# An antibody Fv against a Thalassotalea toxin

The binder covers a largely helical surface of a Thalassotalea toxin, where hydrophobic and aromatic side chains lie among charged ones, many of them acidic. Every structure and binding effect here is predicted by computation, not measured.

Target sequence: MANYILSNKADSDLAEIYEYGVLNFGKEQASNYLIGLHDKFELIIQNKFIGLSADEISLGLKRALHNSHVIFYQEQDANILIVRVLRSEMDFERHLY

Starting Fv: VH: EVKLEESGGGLVQPGGSMKLSCAASGFTFSSPVVDWVRQSPEKGLEWVAEISLNPYNYAIHYAESVKGRFTVSRDDSKSSVYLQMNSLRAEDTGIYYCSGFFFLYWGQGTLVTVSA VL: QVVLTQSPGIMSASPGEKVTITCSASSSVSDIYWFQQKPGTSPKLWIYSTSNLASGVPARFRGSGSGTSYSLTISRMEAEDAATYYCQQDTVNTYTFGGGTKLEIK

Backbone model:
């Protein structure tokens, strides 16, 4: 089975999403959201055509939507690299750098 | 590939102590929490303890049945979580699993037998 | 503390049969989780948040319910579905499991 890898910044993004969810919606809702993100990463691995090109931001970058977040990722030989997981209303160019 | 591996189980007399380890490998990020769950024929699955690995909040929670006797801890440099079990009783006998990322990942379990 | 009661404790089903396993809570809960366990293996998250299938779970599985009454349904039993199924609920600080339902192939 193919795997996904989180960048250091994407790992921090998930931690922030969880903490925000715990504070605002409760632990159960926050944990369900992160399980859902994991499932989305698995779907991206299984279906290479789910994501849209984000080459205008960085060459080889792709994006996929999950609820109120956008998953930025790169395809690699045996896996995918999750680069960032950012809120949909963010200015992605400024936050990716 | 994510792997969790428990170790440290074995035979111990009532009133004794034992420390279990849960080593994680293949994680590209920290799981927000790690949980200990035990299983016995008499009680089935029983949640034991949880420790937060989130750098913003270090919460620890215990099942009432183990509170005051068990202590969970972590060592981030070794990607490991520990369960220190003191004042062990026969009813603590079972297979102990560590579980990560909200019960998505489970180790193979380590057997703890508390018997005279 | 919420008590989860699963019914039945043991059941058999022939290939192709519809299977329903229930989980009753002693007081209202917001969500139920389901785990599958085969002999000699660790539990696997099967259904989360009442109705969401975990990754890799066959589409013949369905979770449903609300309040105090929840169920796991298999639309058509297959041999590989023989296992023990546990329901679980979580609260802010604790988790509890049901007693399990052993599903056997007939």

Numbering runs sequentially along each chain. Binder residues are marked heavy or light, and all others belong to the target. Each round modifies the running best, initially the starting Fv.

## The helical face and its edges

In round 1, heavy L104->F + light S30->I is a large predicted setback for binding. Beforehand, heavy L104 in CDR-H3 rests against target H38, and light S30 in CDR-L1 hydrogen-bonds to E28. Isoleucine lacks serine's hydroxyl, but the variant cannot be placed reliably, leaving the cause unclear.

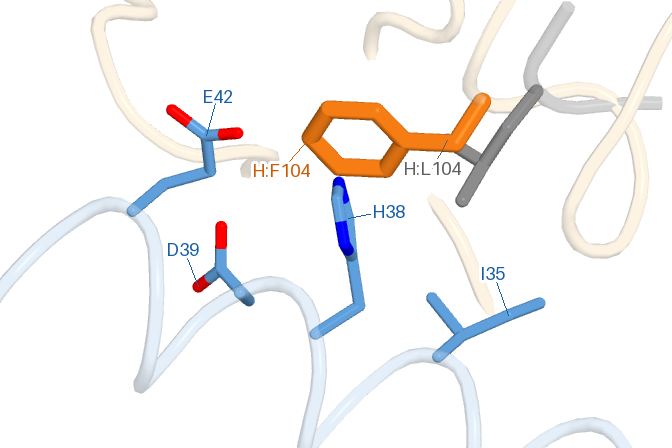
Heavy L104->F is shown near target I35 and H38, with the old side chain gray, the new one orange and target residues blue. Only one of the repeated predictions is pictured each time, with dashes for its possible hydrogen bonds; only those that persist from model to model count as bonds in the text.

In round 2, between the running best and the heavy P55->R + light A54->R variant, the better predicted binder is the variant. In CDR-H2, heavy R55 trades proline's packing on target A15 for a salt bridge to E16. In CDR-L2, light R54 forms a salt bridge with D39, which alanine only grazes. Both positive charges plausibly suit this acidic surface, although neither is tested alone. The variant becomes the running best.

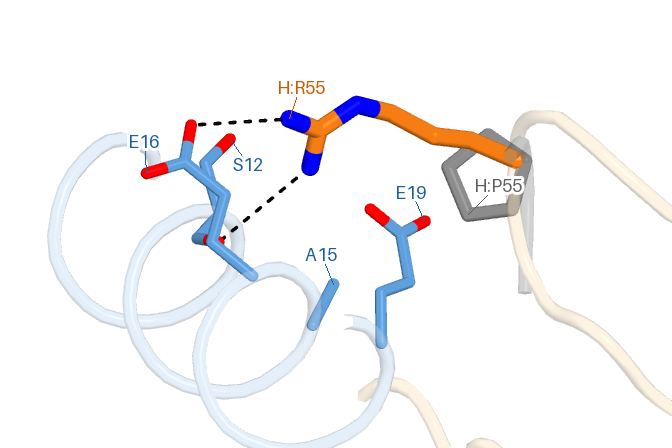
Heavy P55->R is shown with target A15, E16 and E19.

## The N-terminal strand and the polar patch at target N32

Judged against the running best, round 3's heavy F27->V + heavy T28->I + heavy N54->Y confers diminished predicted binding. In CDR-H1, heavy F27 lies against target N3 and I5, whereas neither the valine nor the neighboring isoleucine keeps a steady contact. The new CDR-H2 tyrosine only brushes E19, probably too little to repay the lost aromatic packing.

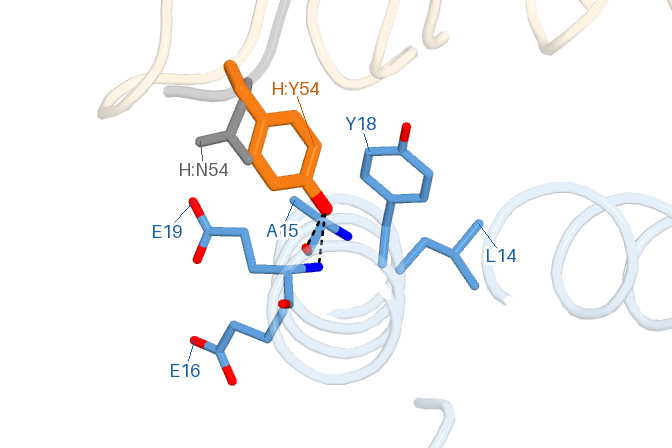
Heavy N54->Y is shown with target Y18 and E19.

Predicted affinity after round 4's heavy F27->L + light S49->V is reduced. Leucine keeps target I5 but loses N3, while valine in CDR-L2 touches N32 without serine's hydrogen bond. Either loss could matter, since leucine offers less surface than phenylalanine and valine cannot satisfy an amide.

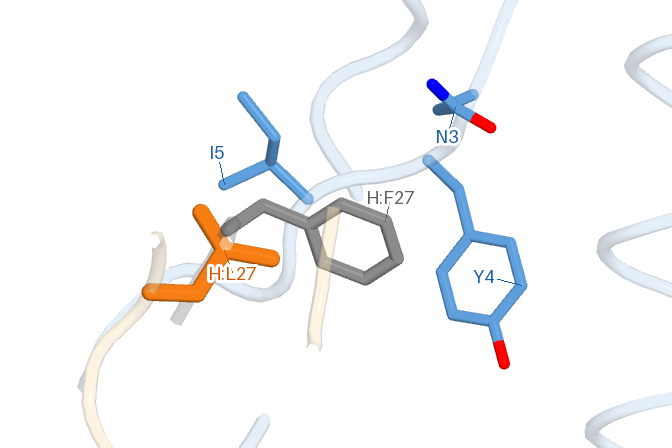
Heavy F27->L is shown with target N3, Y4 and I5.

In round 5, heavy Y56->A + heavy Y105->A + light D31->R + light S49->T is a computed setback. The alanines remove heavy Y56's packing on target E19 and heavy Y105's hydrogen bond to Y4. Light R31 meets E28 without forming a salt bridge, and light T49 preserves the bond to N32. The missing tyrosines seem the likelier cost.

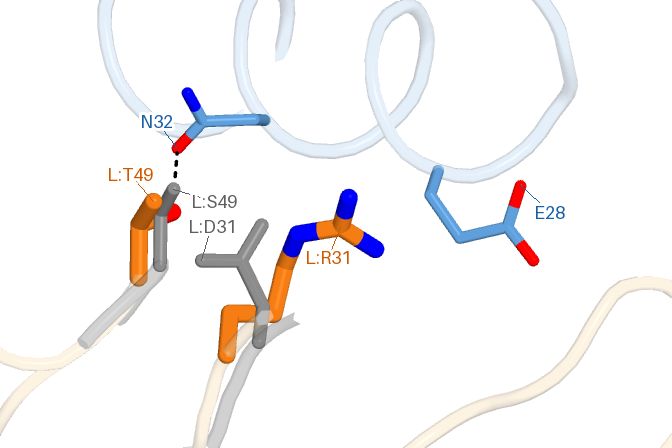
Light D31->R and light S49->T are shown with target E28 and N32.

## The hydrophobic center and its acidic flanks

In round 6, between the running best and the heavy R55->G + heavy F102->Y variant, the better modelled binder is the running best. Glycine gives up the salt bridge to target E16. In CDR-H3, heavy F102 nestles among Y18, S31, L34 and I35, but the more polar tyrosine keeps only S31 as the binder shifts. Both losses may contribute.

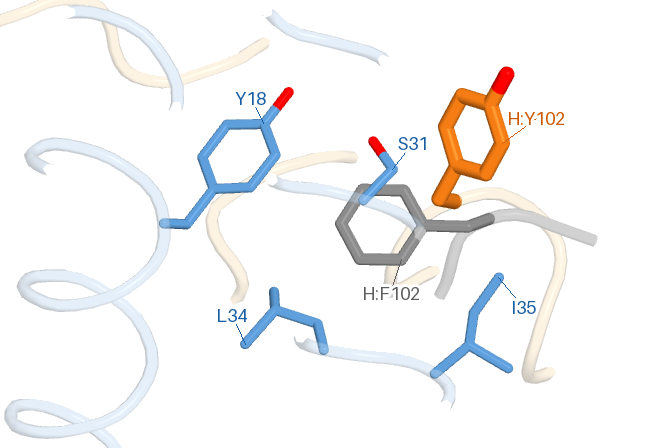
Heavy F102->Y is shown with target Y18, S31, L34 and I35.

Judged against the running best, round 7's heavy S30->Y + light S55->L confers essentially no predicted change. In CDR-H1, tyrosine exchanges a side-chain hydrogen bond to target D11 for packing on A15. In CDR-L2, leucine extends the contact at D39 to E42 and L43. Both positions keep their backbone hydrogen bonds, which may explain the tolerance. Neither substitution is retained.

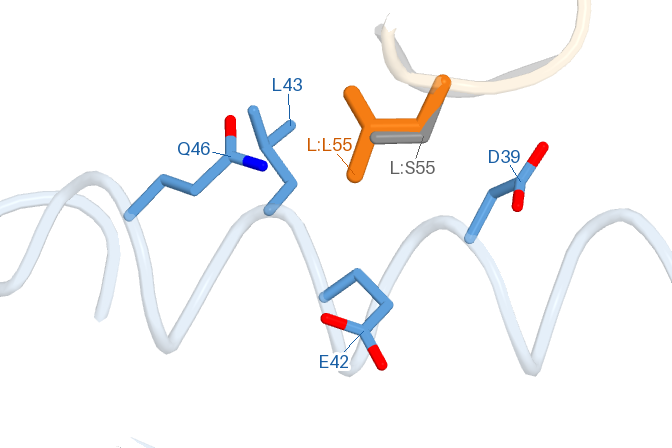
Light S55->L is shown with target D39, E42 and L43.

Computed affinity after round 8's heavy T28->S + heavy S30->A + light D90->S is about unchanged. Heavy position 28 stays marginal, and heavy A30 loses the hydrogen bonds to target D11. In CDR-L3, light S90 removes a negative charge beside E28. Loss and relief may cancel, or both may be small. The running best stands.

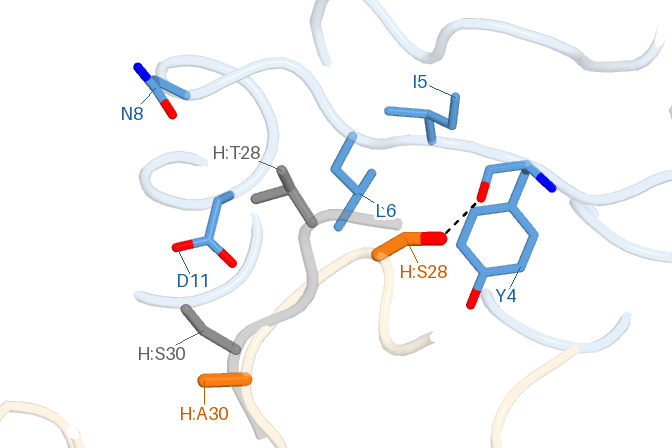
Heavy T28->S and heavy S30->A are shown with target L6 and D11.

In round 9, the binder bearing heavy T28->I + heavy F29->D + heavy E50->P is expected to stick worse than the running best. Isoleucine only skims target D11. Heavy D29 gains a backbone hydrogen bond that phenylalanine lacks, but brings its negative charge close to that partner, D11. Proline in CDR-H2 removes the salt bridge to K27. Both charge changes look unfavorable.

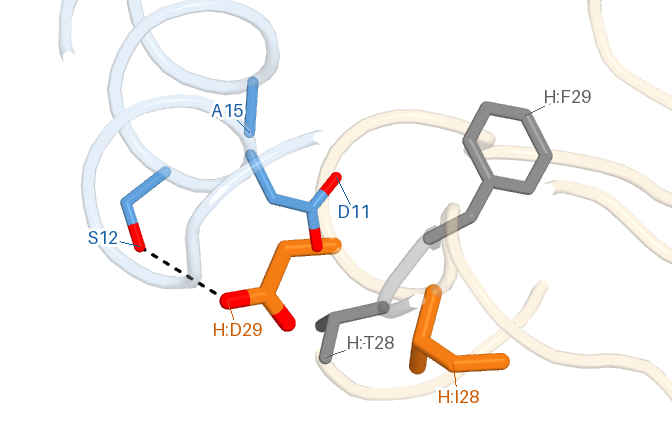
Heavy F29->D and heavy T28->I are shown near target D11, with the old binder laid onto the new pose.

In round 10, heavy S30->R + heavy P32->I + heavy F102->W + light S49->E is a large predicted setback. The original serines hydrogen-bond to target D11 and N32, the proline touches Y18, and the phenylalanine fills the hydrophobic center. Tryptophan might crowd that site, but no dependable complex emerges to show it.

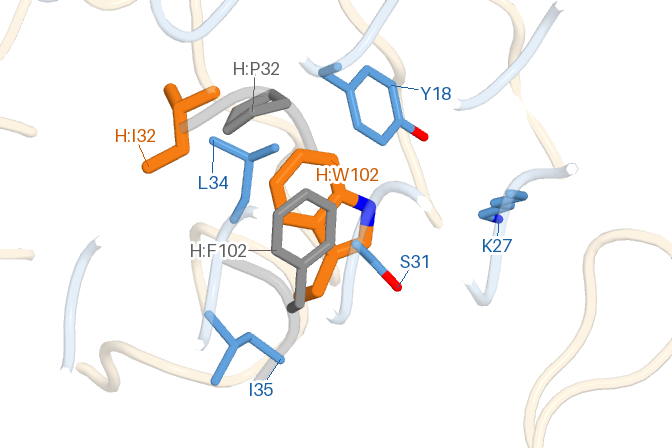
Heavy F102->W and heavy P32->I are shown with target Y18, L34 and I35.

In round 11, between the running best and the heavy P32->S + light Y48->E variant, the better predicted binder is by far the running best. Heavy P32 in CDR-H1 contacts target Y18, while the framework residue light Y48 covers N32 and I35. The variant's placement is uncertain, so lost nonpolar surface and an added acid near an acidic face are only possible causes.

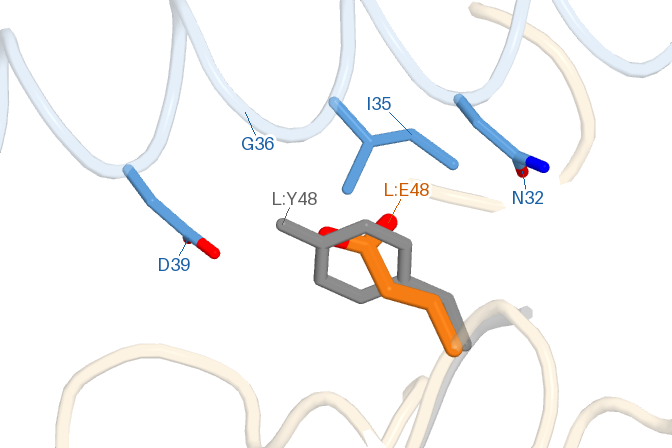
Light Y48->E is shown near target N32, I35 and D39, with the variant laid onto the earlier design's pose.

## Around target Y18 and E28

Judged against the running best, round 12's heavy T28->G + heavy V33->P + heavy Y56->M confers greatly improved predicted binding. Flexible heavy M56 lies along target Y18, E19 and V22, where tyrosine reaches only E19. Heavy P33 gains a contact with Y18 that valine lacks, as heavy P32 loses its own.

Heavy G28 hardly meets the target but may let CDR-H1 resettle. Heavy F29 now contacts L14 and A15, and heavy L53 reaches Y18. Broader hydrophobic coverage of this helix probably explains the gain, and all three substitutions enter the running best.

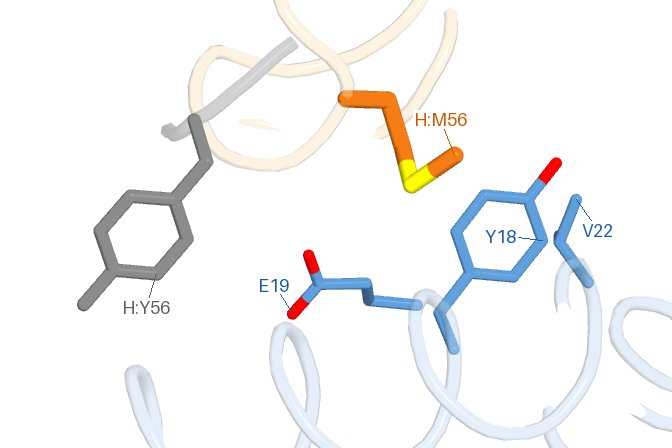
Heavy Y56->M is shown with target Y18, E19 and V22, with the old binder laid onto the new pose.

Predicted affinity after round 13's heavy L53->I + heavy L104->I + light D31->Y + light D90->N is improved. Heavy I53 adds target A15 to its Y18 contact, and heavy I104 keeps I35 and H38. Light Y31 and light N90 replace two acids beside E28 with neutral groups that still touch it, and the tyrosine also reaches Q29.

Reduced repulsion is a reasonable inference. However, rounds 5 and 8 each remove one of these acids, among other changes, without benefit, so the added packing may matter too. All four substitutions are carried forward.

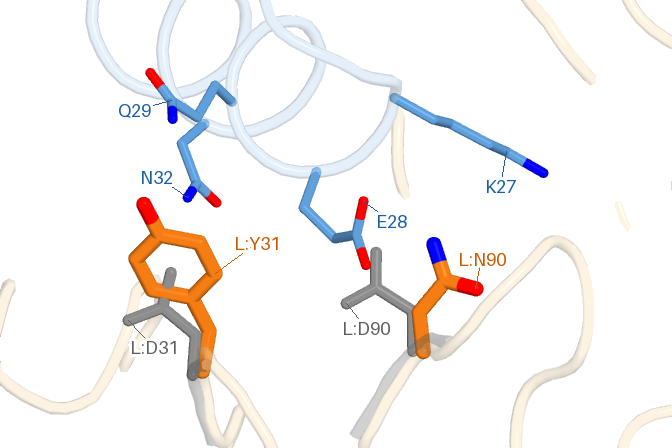
Light D31->Y and light D90->N are shown with target E28 and Q29.

## The heavy-chain loops across the helices

In round 14, the binder bearing heavy S30->I + heavy I104->P + light Y33->L is expected to stick far worse than the running best. Heavy I30 touches target D11 without serine's hydrogen bonds. Heavy P104 loses H38 and scarcely reaches I35, and light L33 in CDR-L1 loses tyrosine's hydrogen bond to N32. Since round 8 tolerates losing the D11 bonds, the other two substitutions are stronger suspects.

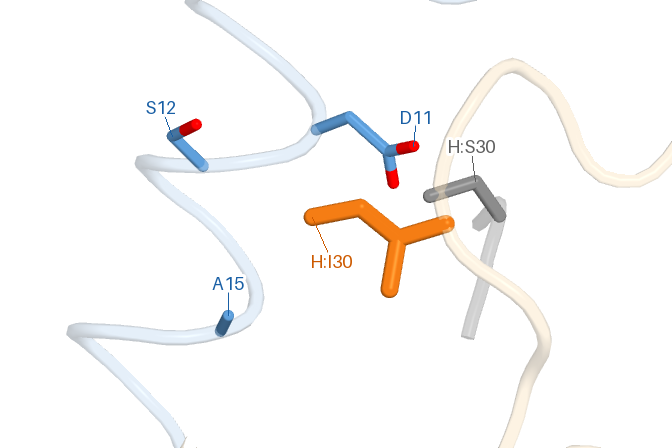
Heavy S30->I is shown with target D11, S12 and A15.

In round 15, heavy F102->Y + light Y48->T is a modelled setback for binding. This time the tyrosine keeps all of phenylalanine's partners, although its hydroxyl may be costly to bury. Light T48 holds target I35 but loses the ring's reach to N32 and G36, which could equally explain the result.

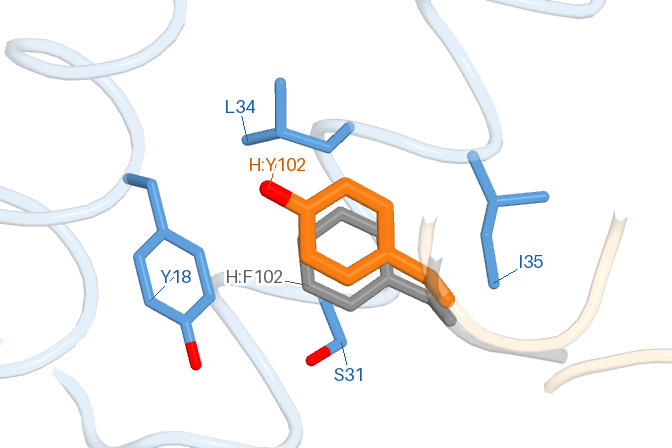
Heavy F102->Y is shown among target Y18, S31, L34 and I35.

In round 16, between the running best and the heavy R55->P + heavy M56->Y variant, the better predicted binder is the running best. There, heavy R55 forms salt bridges to target E16 and E19, and heavy M56 spans Y18, E19 and V22. Neither restored starting residue makes a steady contact, which supports the value of the pair without separating their shares.

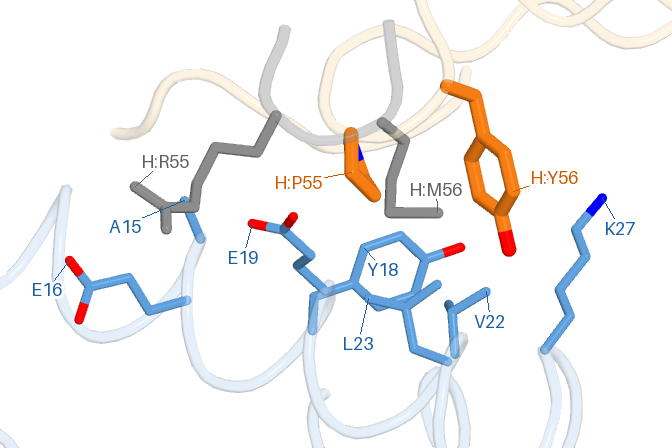
Heavy M56->Y and heavy R55->P are shown with target E16, Y18, E19 and V22.

## The whole interface

The overall best is the round 13 design, predicted to bind far better than the start. It combines the substitutions of rounds 2, 12 and 13.

Final Fv: VH: EVKLEESGGGLVQPGGSMKLSCAASGFGFSSPPVDWVRQSPEKGLEWVAEISINRMNYAIHYAESVKGRFTVSRDDSKSSVYLQMNSLRAEDTGIYYCSGFFFIYWGQGTLVTVSA VL: QVVLTQSPGIMSASPGEKVTITCSASSSVSYIYWFQQKPGTSPKLWIYSTSNLRSGVPARFRGSGSGTSYSLTISRMEAEDAATYYCQQNTVNTYTFGGGTKLEIK

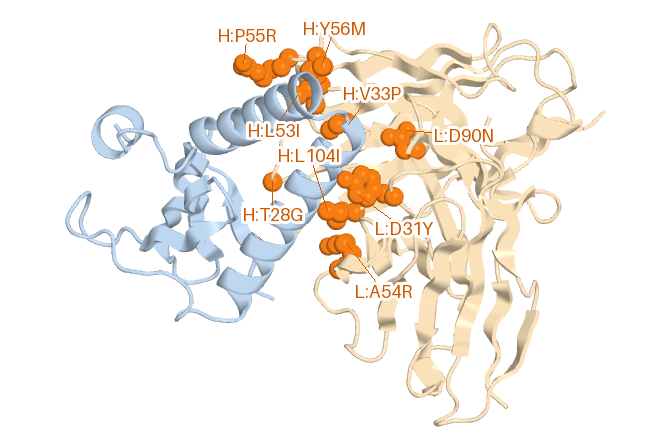
The final complex is shown with the target pale blue, the binder pale orange and side chains that differ from the start as orange spheres.

The predictions favor a hydrophobic center, with phenylalanine at heavy 101 and 102 and an aliphatic side chain at heavy 104 covering target L34, I35 and H38. They also favor nonpolar heavy P33, heavy I53 and heavy M56 around Y18.

At the edges they favor complementary charge: heavy R55 at E16 and E19, light R54 at D39, and heavy E50 at K27. Neutral residues at light 31 and 90 suit E28, while N32 is served by hydroxyls at light 33 and 49 and the ring of light Y48. Heavy 30 and light 55 appear more permissive.

The predictions discourage placing acids beside target acids, shrinking contacting aromatics, removing salt bridges, and making heavy 102 larger or more polar. Because every round combines substitutions, these single-position preferences remain inferences.